The target is a bacterial DUF3996 domain-containing protein.

Target sequence: MKKTIAVVMLALGVSLAQANGPVKEGGDFGLGLIAGEPTGISWKLWSGKERAWDGAVAWSFIDEGYLRLHADYLWHDFQLIEVERGQLPVYFGIGGTLWSGQRAHYEKHFNLGVRGVVGLEYIFPQAPVDIFLELAPTVGLVPETGFDVQGGIGLRFFF

Starting minibinder sequence: DSEEFNEVGAEFTLAGARFLLKVEDAPGLSQEQRHRLYARYVLASIALVLEGGESGDFTAEFLREGIDEIREKLEEEFEETVAEAAQ

Modelled complex:
Amino acid sequence: MKKTIAVVMLALGVSLAQANGPVKEGGDFGLGLIAGEPTGISWKLWSGKERAWDGAVAWSFIDEGYLRLHADYLWHDFQLIEVERGQLPVYFGIGGTLWSGQRAHYEKHFNLGVRGVVGLEYIFPQAPVDIFLELAPTVGLVPETGFDVQGGIGLRFFF
Amino acid sequence: DSEEFNEVGAEFTLAGARFLLKVEDAPGLSQEQRHRLYARYVLASIALVLEGGESGDFTAEFLREGIDEIREKLEEEFEETVAEAAQ
Repeated sequence: MKKTIAVVMLALGVSLAQANGPVKEGGDFGLGLIAGEPTGISWKLWSGKERAWDGAVAWSFIDEGYLRLHADYLWHDFQLIEVERGQLPVYFGIGGTLWSGQRAHYEKHFNLGVRGVVGLEYIFPQAPVDIFLELAPTVGLVPETGFDVQGGIGLRFFF
Repeated sequence: DSEEFNEVGAEFTLAGARFLLKVEDAPGLSQEQRHRLYARYVLASIALVLEGGESGDFTAEFLREGIDEIREKLEEEFEETVAEAAQ
């Protein structure tokens, strides 16, 4: 418990040193939850006012040891949808994904793919929170080619 | 204030992660049941923050109380789901 809190507090310290993003009530580093495909822990790191990295760690819903990681680089358009309160950027990006067990028969193998992502994010004006909805066409490349469409909804707190 | 929100954010993330792991560890659940439980937790959390934004009472205390209620409600739903899977 204390060590986990200490790790989170350390990450918050780094984020607060570089508060360049659009989250007025918090820092540039977000942690939260995502449901869909994937489902698990989501993170986001603003690297400027319109650019960010994001990603997720997804756990298996099946006894076969499924684990998925992804990371994306995102561009945000804050002017496409303007609202009176908060910010509602549309974003798009490209990233990579890594998973195990989904394509293996009896052994754990790591698989690699490329993802595109589009989404909608609402950044609250009075709290360091976002909510987001995204869709991510994904192409598996190694060991076999394949196509899937991922997507999810979630929320994050920014530290 | 920002320190209070940081504390709530950390508590939220840890509670969510624990629930997700609890659901993964549960014996006898189907993929659909696991997805449903994860989704309901996340959707309840989104509903909480939307309520906060709409009501104008979007404080760290509001979130903390809501997170606790979500945890209790979803733990009950988890137990019901485990019971259904045992039938």

Every structure and binding outcome here is computed, and none has been measured.

Trial 1: What does F58Y do to the binder loop residue that rests against the target's F124 and A127?

Prediction: The variant ranks lower, and the parent sequence stays. Y58 touches the same two residues, so the contacts do not explain the loss, though the added hydroxyl may be awkward in nonpolar surroundings.

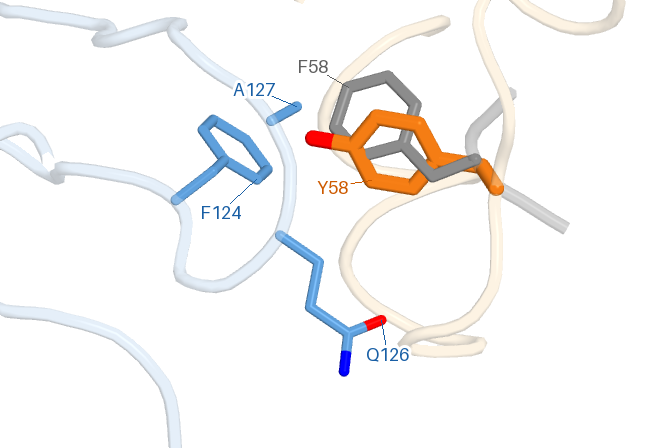
F58Y beside the target's F124, Q126 and A127, with the old side chain gray, the new one orange and target residues blue. Here and below, any dashes link polar atoms that lie close in one sampled model; only those that persist from model to model count as bonds in the text.

Trial 2: How does F5L+R18E+Q31R fare? In the binder's first helix, F5 lies on the target's A127 and P128, and R18 has no steady partner. Q31, in the second helix, meets the target's I62.

Prediction: The modelled interaction gets much weaker, and the binder has no reliable placement. Losing the ring at position 5 could matter, but so could either change in charge.

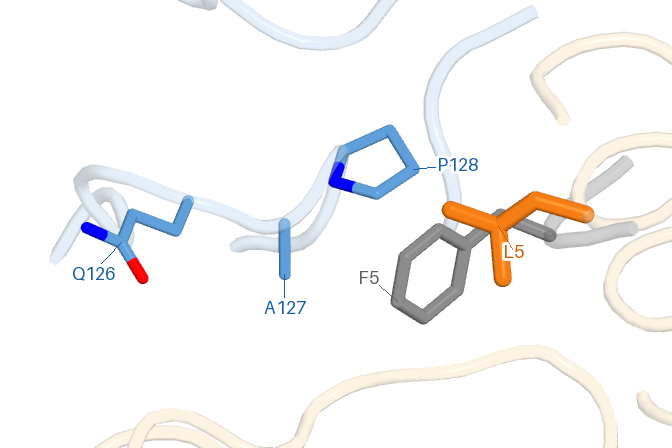
F5L with the target's Q126, A127 and P128.

Trial 3: What follows from R18F+Y38M+L43Y? Binder R18 makes no lasting contact, while in the second helix Y38 touches the target's T39 and F61, and L43 its I153.

Prediction: A large predicted loss, with no trustworthy pose. One aromatic ring is removed and two are added elsewhere, so no single substitution can be blamed.

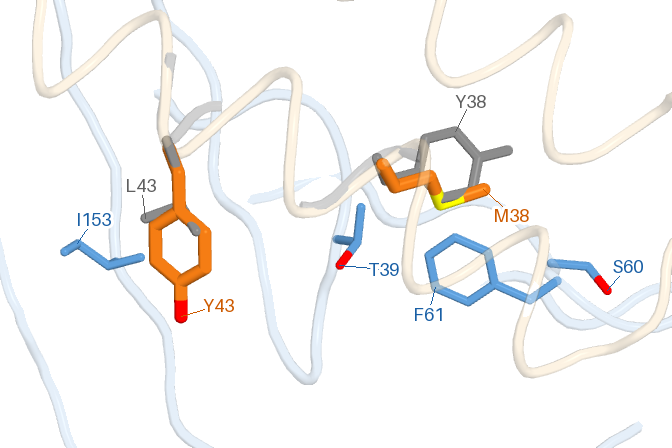
Y38M+L43Y overlaid on the parent's pose, near the target's T39, S60, F61 and I153.

Trial 4: What is the effect of I46V, where the binder's second helix meets the target's strand residues I131, I153, G154 and L155?

Prediction: The variant is predicted to bind far worse and cannot be placed with confidence. Valine is just one carbon smaller, which suggests that this hydrophobic patch needs isoleucine's full reach.

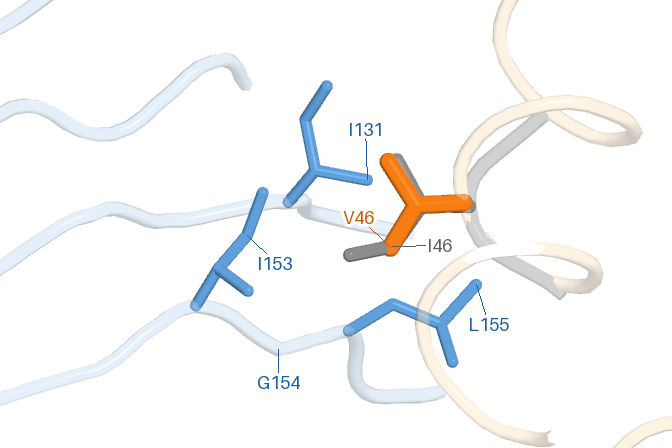
I46V among the target's I131, I153, G154 and L155.

Trial 5: What happens with F5M+I46S+F58L? Binder F5 covers the target's A127 and P128, I46 its I131 and I153 to L155, and F58 its F124 and A127.

Prediction: This combination is far inferior by the score, and its pose is uncertain. A small, polar serine plausibly fills position 46 even less well than valine, although the two missing rings may contribute.

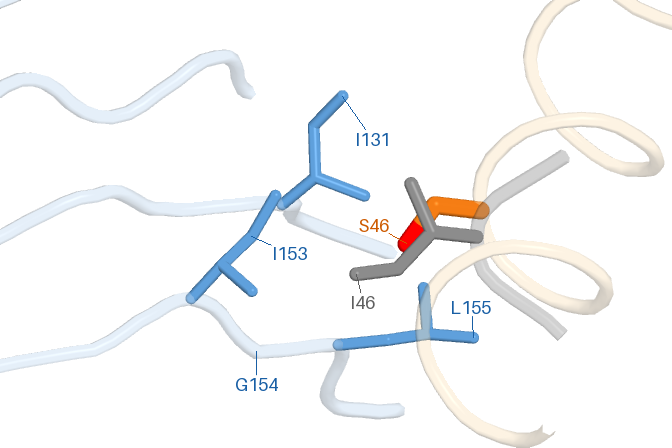
I46S with the target's I131, I153, G154 and L155.

Trial 6: Where does L21W+E24Q+A39S rank? The binder's L21 and E24, in the first helix, both touch the target's W59, and its A39, in the second, grazes the target's A35.

Prediction: It ranks much lower, with no dependable arrangement of the two chains. A bulky tryptophan might crowd W59, but its effect cannot be separated from the other two.

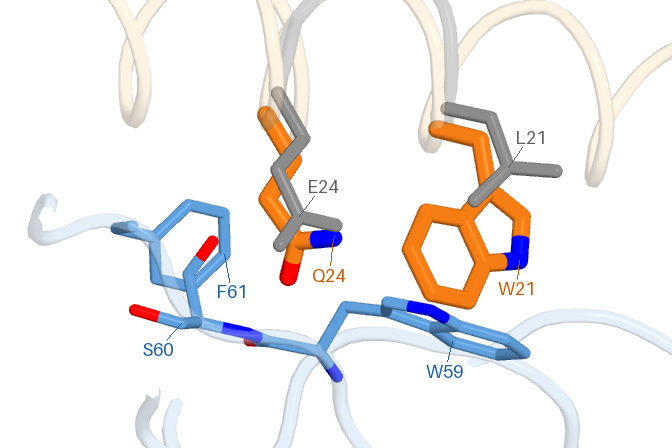
L21W+E24Q laid onto the parent's pose, beside the target's W59, S60 and F61.

Trial 7: What does N6V do early in the binder's first helix, where asparagine leans on the target's terminal F159?

Prediction: The modelled interaction weakens sharply, leaving the pose in doubt. A greasier side chain is evidently not enough here, and valine's branching near the backbone may suit the helix or the contact poorly.

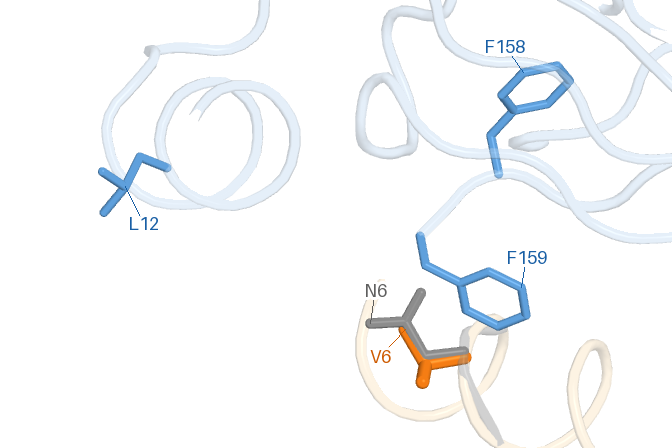
N6V near the target's L12, F158 and F159.

Trial 8: How does R34K fare in the binder's second helix, where arginine lies against the target's F61?

Prediction: A predicted gain, and this variant becomes the parent sequence. K34 forms a salt bridge with the target's D63 in place of the F61 contact, while binder Q31 loses touch with the target's I62. Both side chains are positive, so the benefit probably comes from where lysine places its charge.

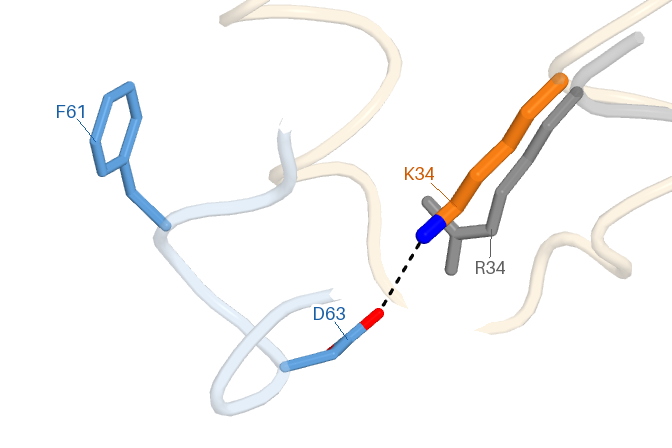
R34K with the target's F61 and D63.

Trial 9: What comes of F5E, at the binder ring that covers the target's loop residues A127 and P128?

Prediction: The design is predicted to bind much worse, and no convincing pose emerges. This substitution isolates position 5, and suggests that a charged carboxylate is a poor replacement for a ring on this nonpolar surface.

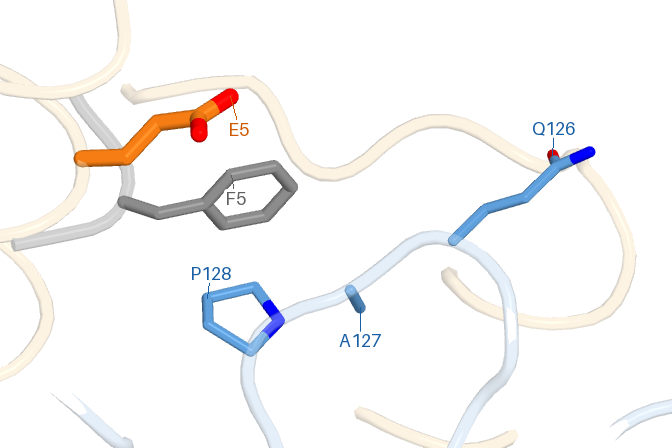
F5E beside the target's Q126, A127 and P128.

Trial 10: What about F5Y+L21A+I46P? In the parent sequence, F5 meets the target's A127 and P128, L21 its W59, and I46 its I131 and I153 to L155.

Prediction: The ranking falls steeply, and the binder's position is unresolved. Proline tends to disrupt a helix, and even valine is poorly tolerated at 46, so this trial says little about Y5 or A21 individually.

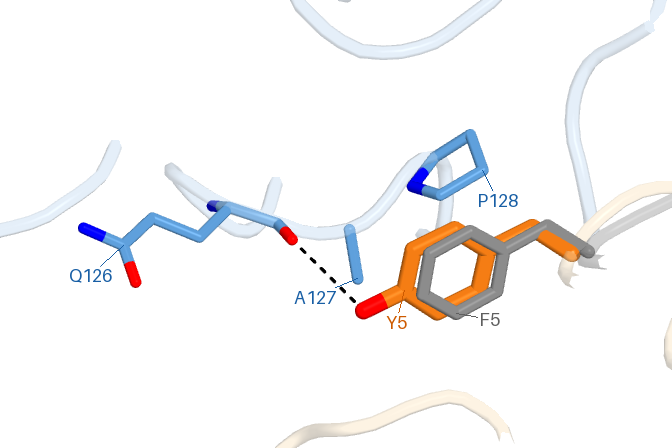
F5Y with the target's Q126, A127 and P128.

Trial 11: What does L20M change, given that this leucine in the binder's first helix sits against the target's G40?

Prediction: The result is a large predicted loss, without a reliable pose. Glycine has no side chain, so leucine's compact, branched shape may cover it better than flexible methionine does.

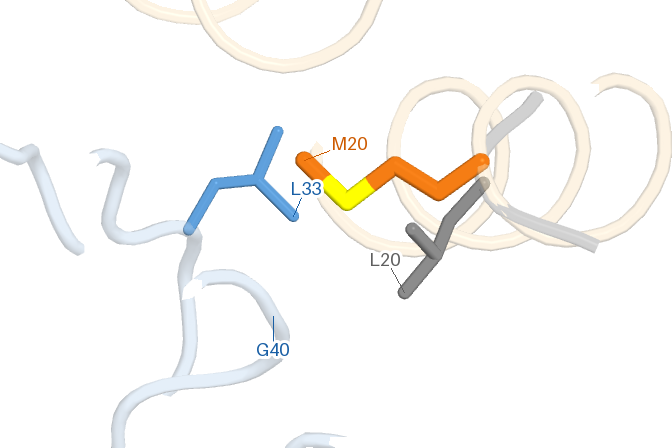
L20M superposed on the parent's pose, near the target's L33 and G40.

Trial 12: How does the binder respond to S45V, where a small serine in its second helix touches the target's L155?

Prediction: It is far inferior by the score and has no well-defined placement. Valine might be expected to suit a leucine neighbour, but there may be too little room for its branched side chain.

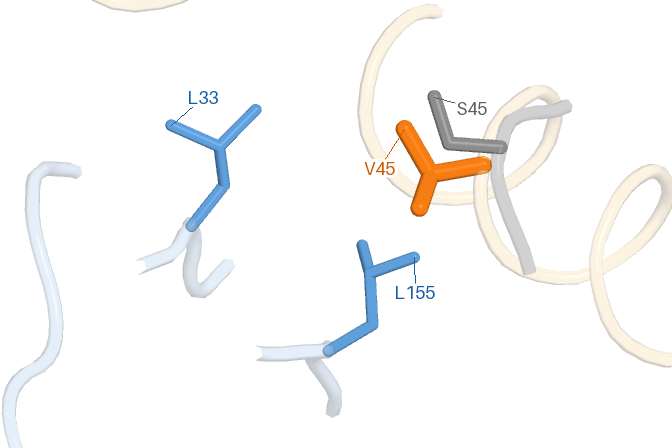
S45V overlaid on the parent's pose, with the target's L33 and L155.

Trial 13: What is the effect of E24D in the binder's first helix, where glutamate now sits close to the like-charged D63 of the target?

Prediction: The modelled interaction becomes much weaker, with no credible pose. Aspartate keeps the negative charge while being shorter and less favorable in a helix, either of which may count against it. The contacts do not settle the cause.

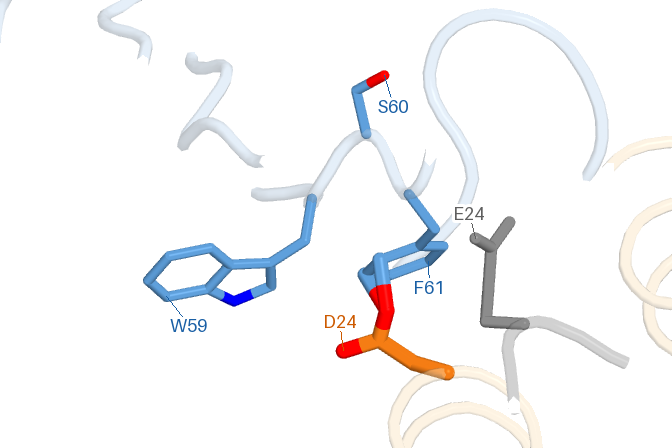
E24D near the target's W59, S60 and F61.

Trial 14: What happens with N6K+T13F+H35K? In the binder's first helix, N6 touches the target's F159 and T13 only brushes its L31 and G32. H35, in the second helix, now rests on the target's G36.

Prediction: A large predicted gain makes this the new parent sequence. F13 lies across the target's L31, G32 and I41, K6 keeps the F159 contact, and K35 just reaches the target's E37. Elsewhere, binder G53 gains a backbone hydrogen bond to the target's Q126, and binder L43 leaves the target's I153. A ring filling out the hydrophobic contact is an appealing explanation, but none of the three substitutions is tested alone.

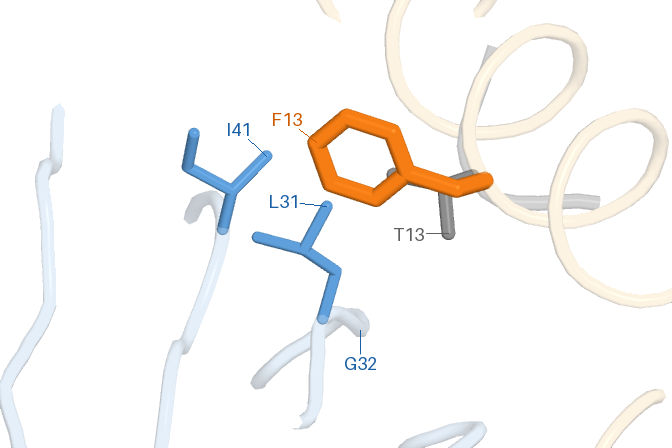
T13F with the target's L31, G32 and I41.

Trial 15: What does A10L do in the binder's first helix, where alanine makes only glancing contact with the target's F159?

Prediction: The ranking is essentially unchanged, and the parent sequence is kept. L10 also just skims F159, so the extra bulk seems to find little surface to cover.

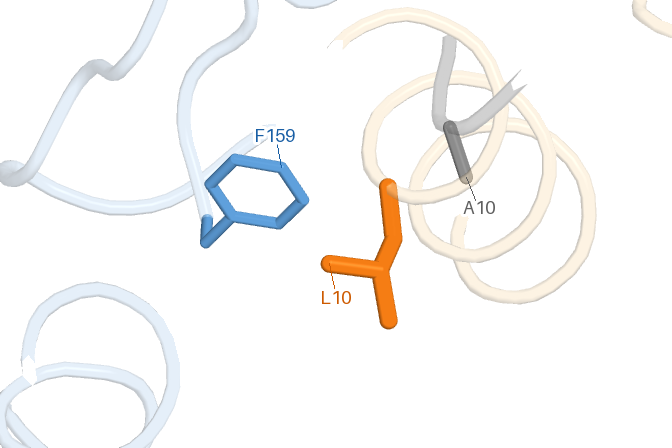
A10L beside the target's F159.

Trial 16: How does F12L fare, at the ring in the binder's first helix that spans the target's L33, L155 and F157?

Prediction: The variant is predicted to bind far worse. L12 retains only F157, and the target's Q126 loses both its hydrogen bond with binder G53 and its contact with binder F58. Leucine appears too small to bridge the strands as the ring does.

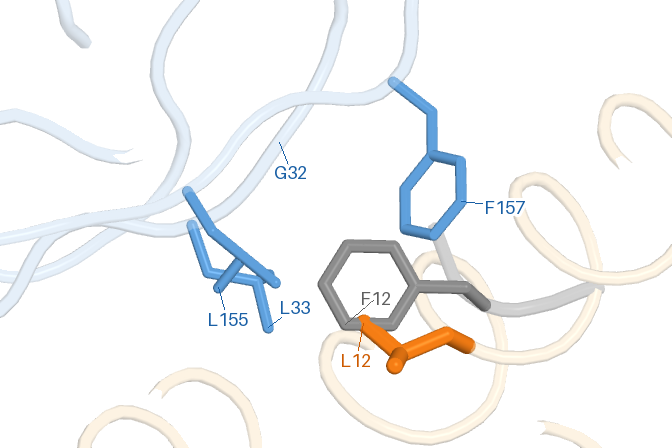
F12L among the target's G32, L33, L155 and F157.

Trial 17: What follows from F12M+F13I+S45P? Binder F12 contacts the target's L33, L155 and F157, F13 its L31, G32 and I41, and S45 its L155.

Prediction: It ranks far lower, and the parent sequence stands. M12 keeps all three partners, I13 trades I41 for the target's F159, and P45 has only slight contact with L155. Binder A10, K35 and V42 gain contacts with the target's F159, I62 and I34, respectively, while binder L20, Y38 and V49 lose its W59, L33 and V129. Two lost rings and a proline within a helix could each contribute to this reshuffling.

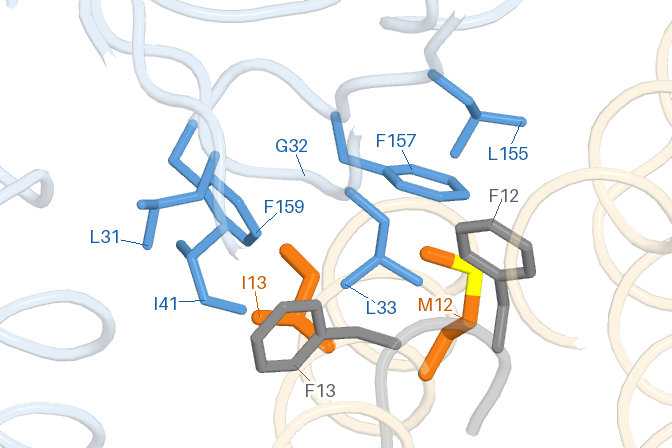
F12M+F13I with the target's L31, G32, L33, I41, L155, F157 and F159.

The best design comes from trial 14 and carries N6K+T13F+R34K+H35K. It is predicted to bind far better than the starting sequence, with a confidently modelled interface.

Final minibinder sequence: DSEEFKEVGAEFFLAGARFLLKVEDAPGLSQEQKKRLYARYVLASIALVLEGGESGDFTAEFLREGIDEIREKLEEEFEETVAEAAQ

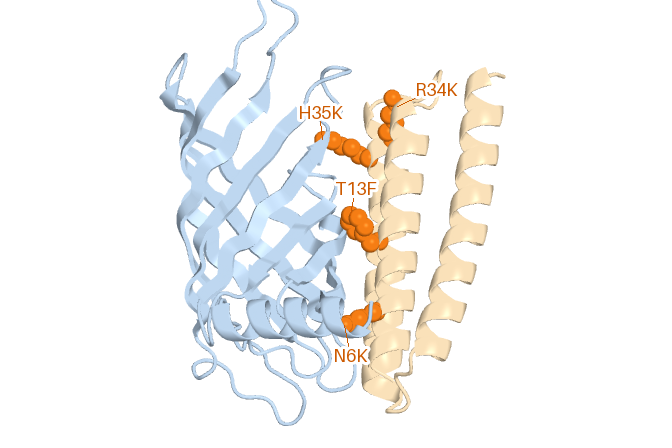
The whole final complex, with the target pale blue, the binder pale orange and side chains that differ from the start as orange spheres.

So what does this target want from a binder? The predictions favor close-fitting hydrophobic side chains over its strands and neighbouring loops. Single substitutions support phenylalanine at binder position 12 across the target's L33, L155 and F157, isoleucine at 46 against its I131 and I153 to L155, and leucine at 20 by its G40 and W59. They also support phenylalanine at 5 and 58, on the target's loop around A127, a small serine at 45 and glutamate over aspartate at 24.

Phenylalanine at 13 and lysines at 6 and 35 are favored as a group. Lysine is preferred to arginine at 34, although its salt bridge is not among the final design's contacts. Binder Y38, which hydrogen bonds to the backbone of the target's G40, and the nonpolar V8, L21, V42, V49, L50 and L63 also carry the modelled interface, but none is tested alone.

The predictions argue against shrinking binder residues 12 or 46, putting a negative charge at 5, adding a hydroxyl at 58 or placing valine at 6 or 45. Extra hydrophobic bulk at 10 brings no predicted benefit, and even conservative substitutions can be costly where the side chain already fits.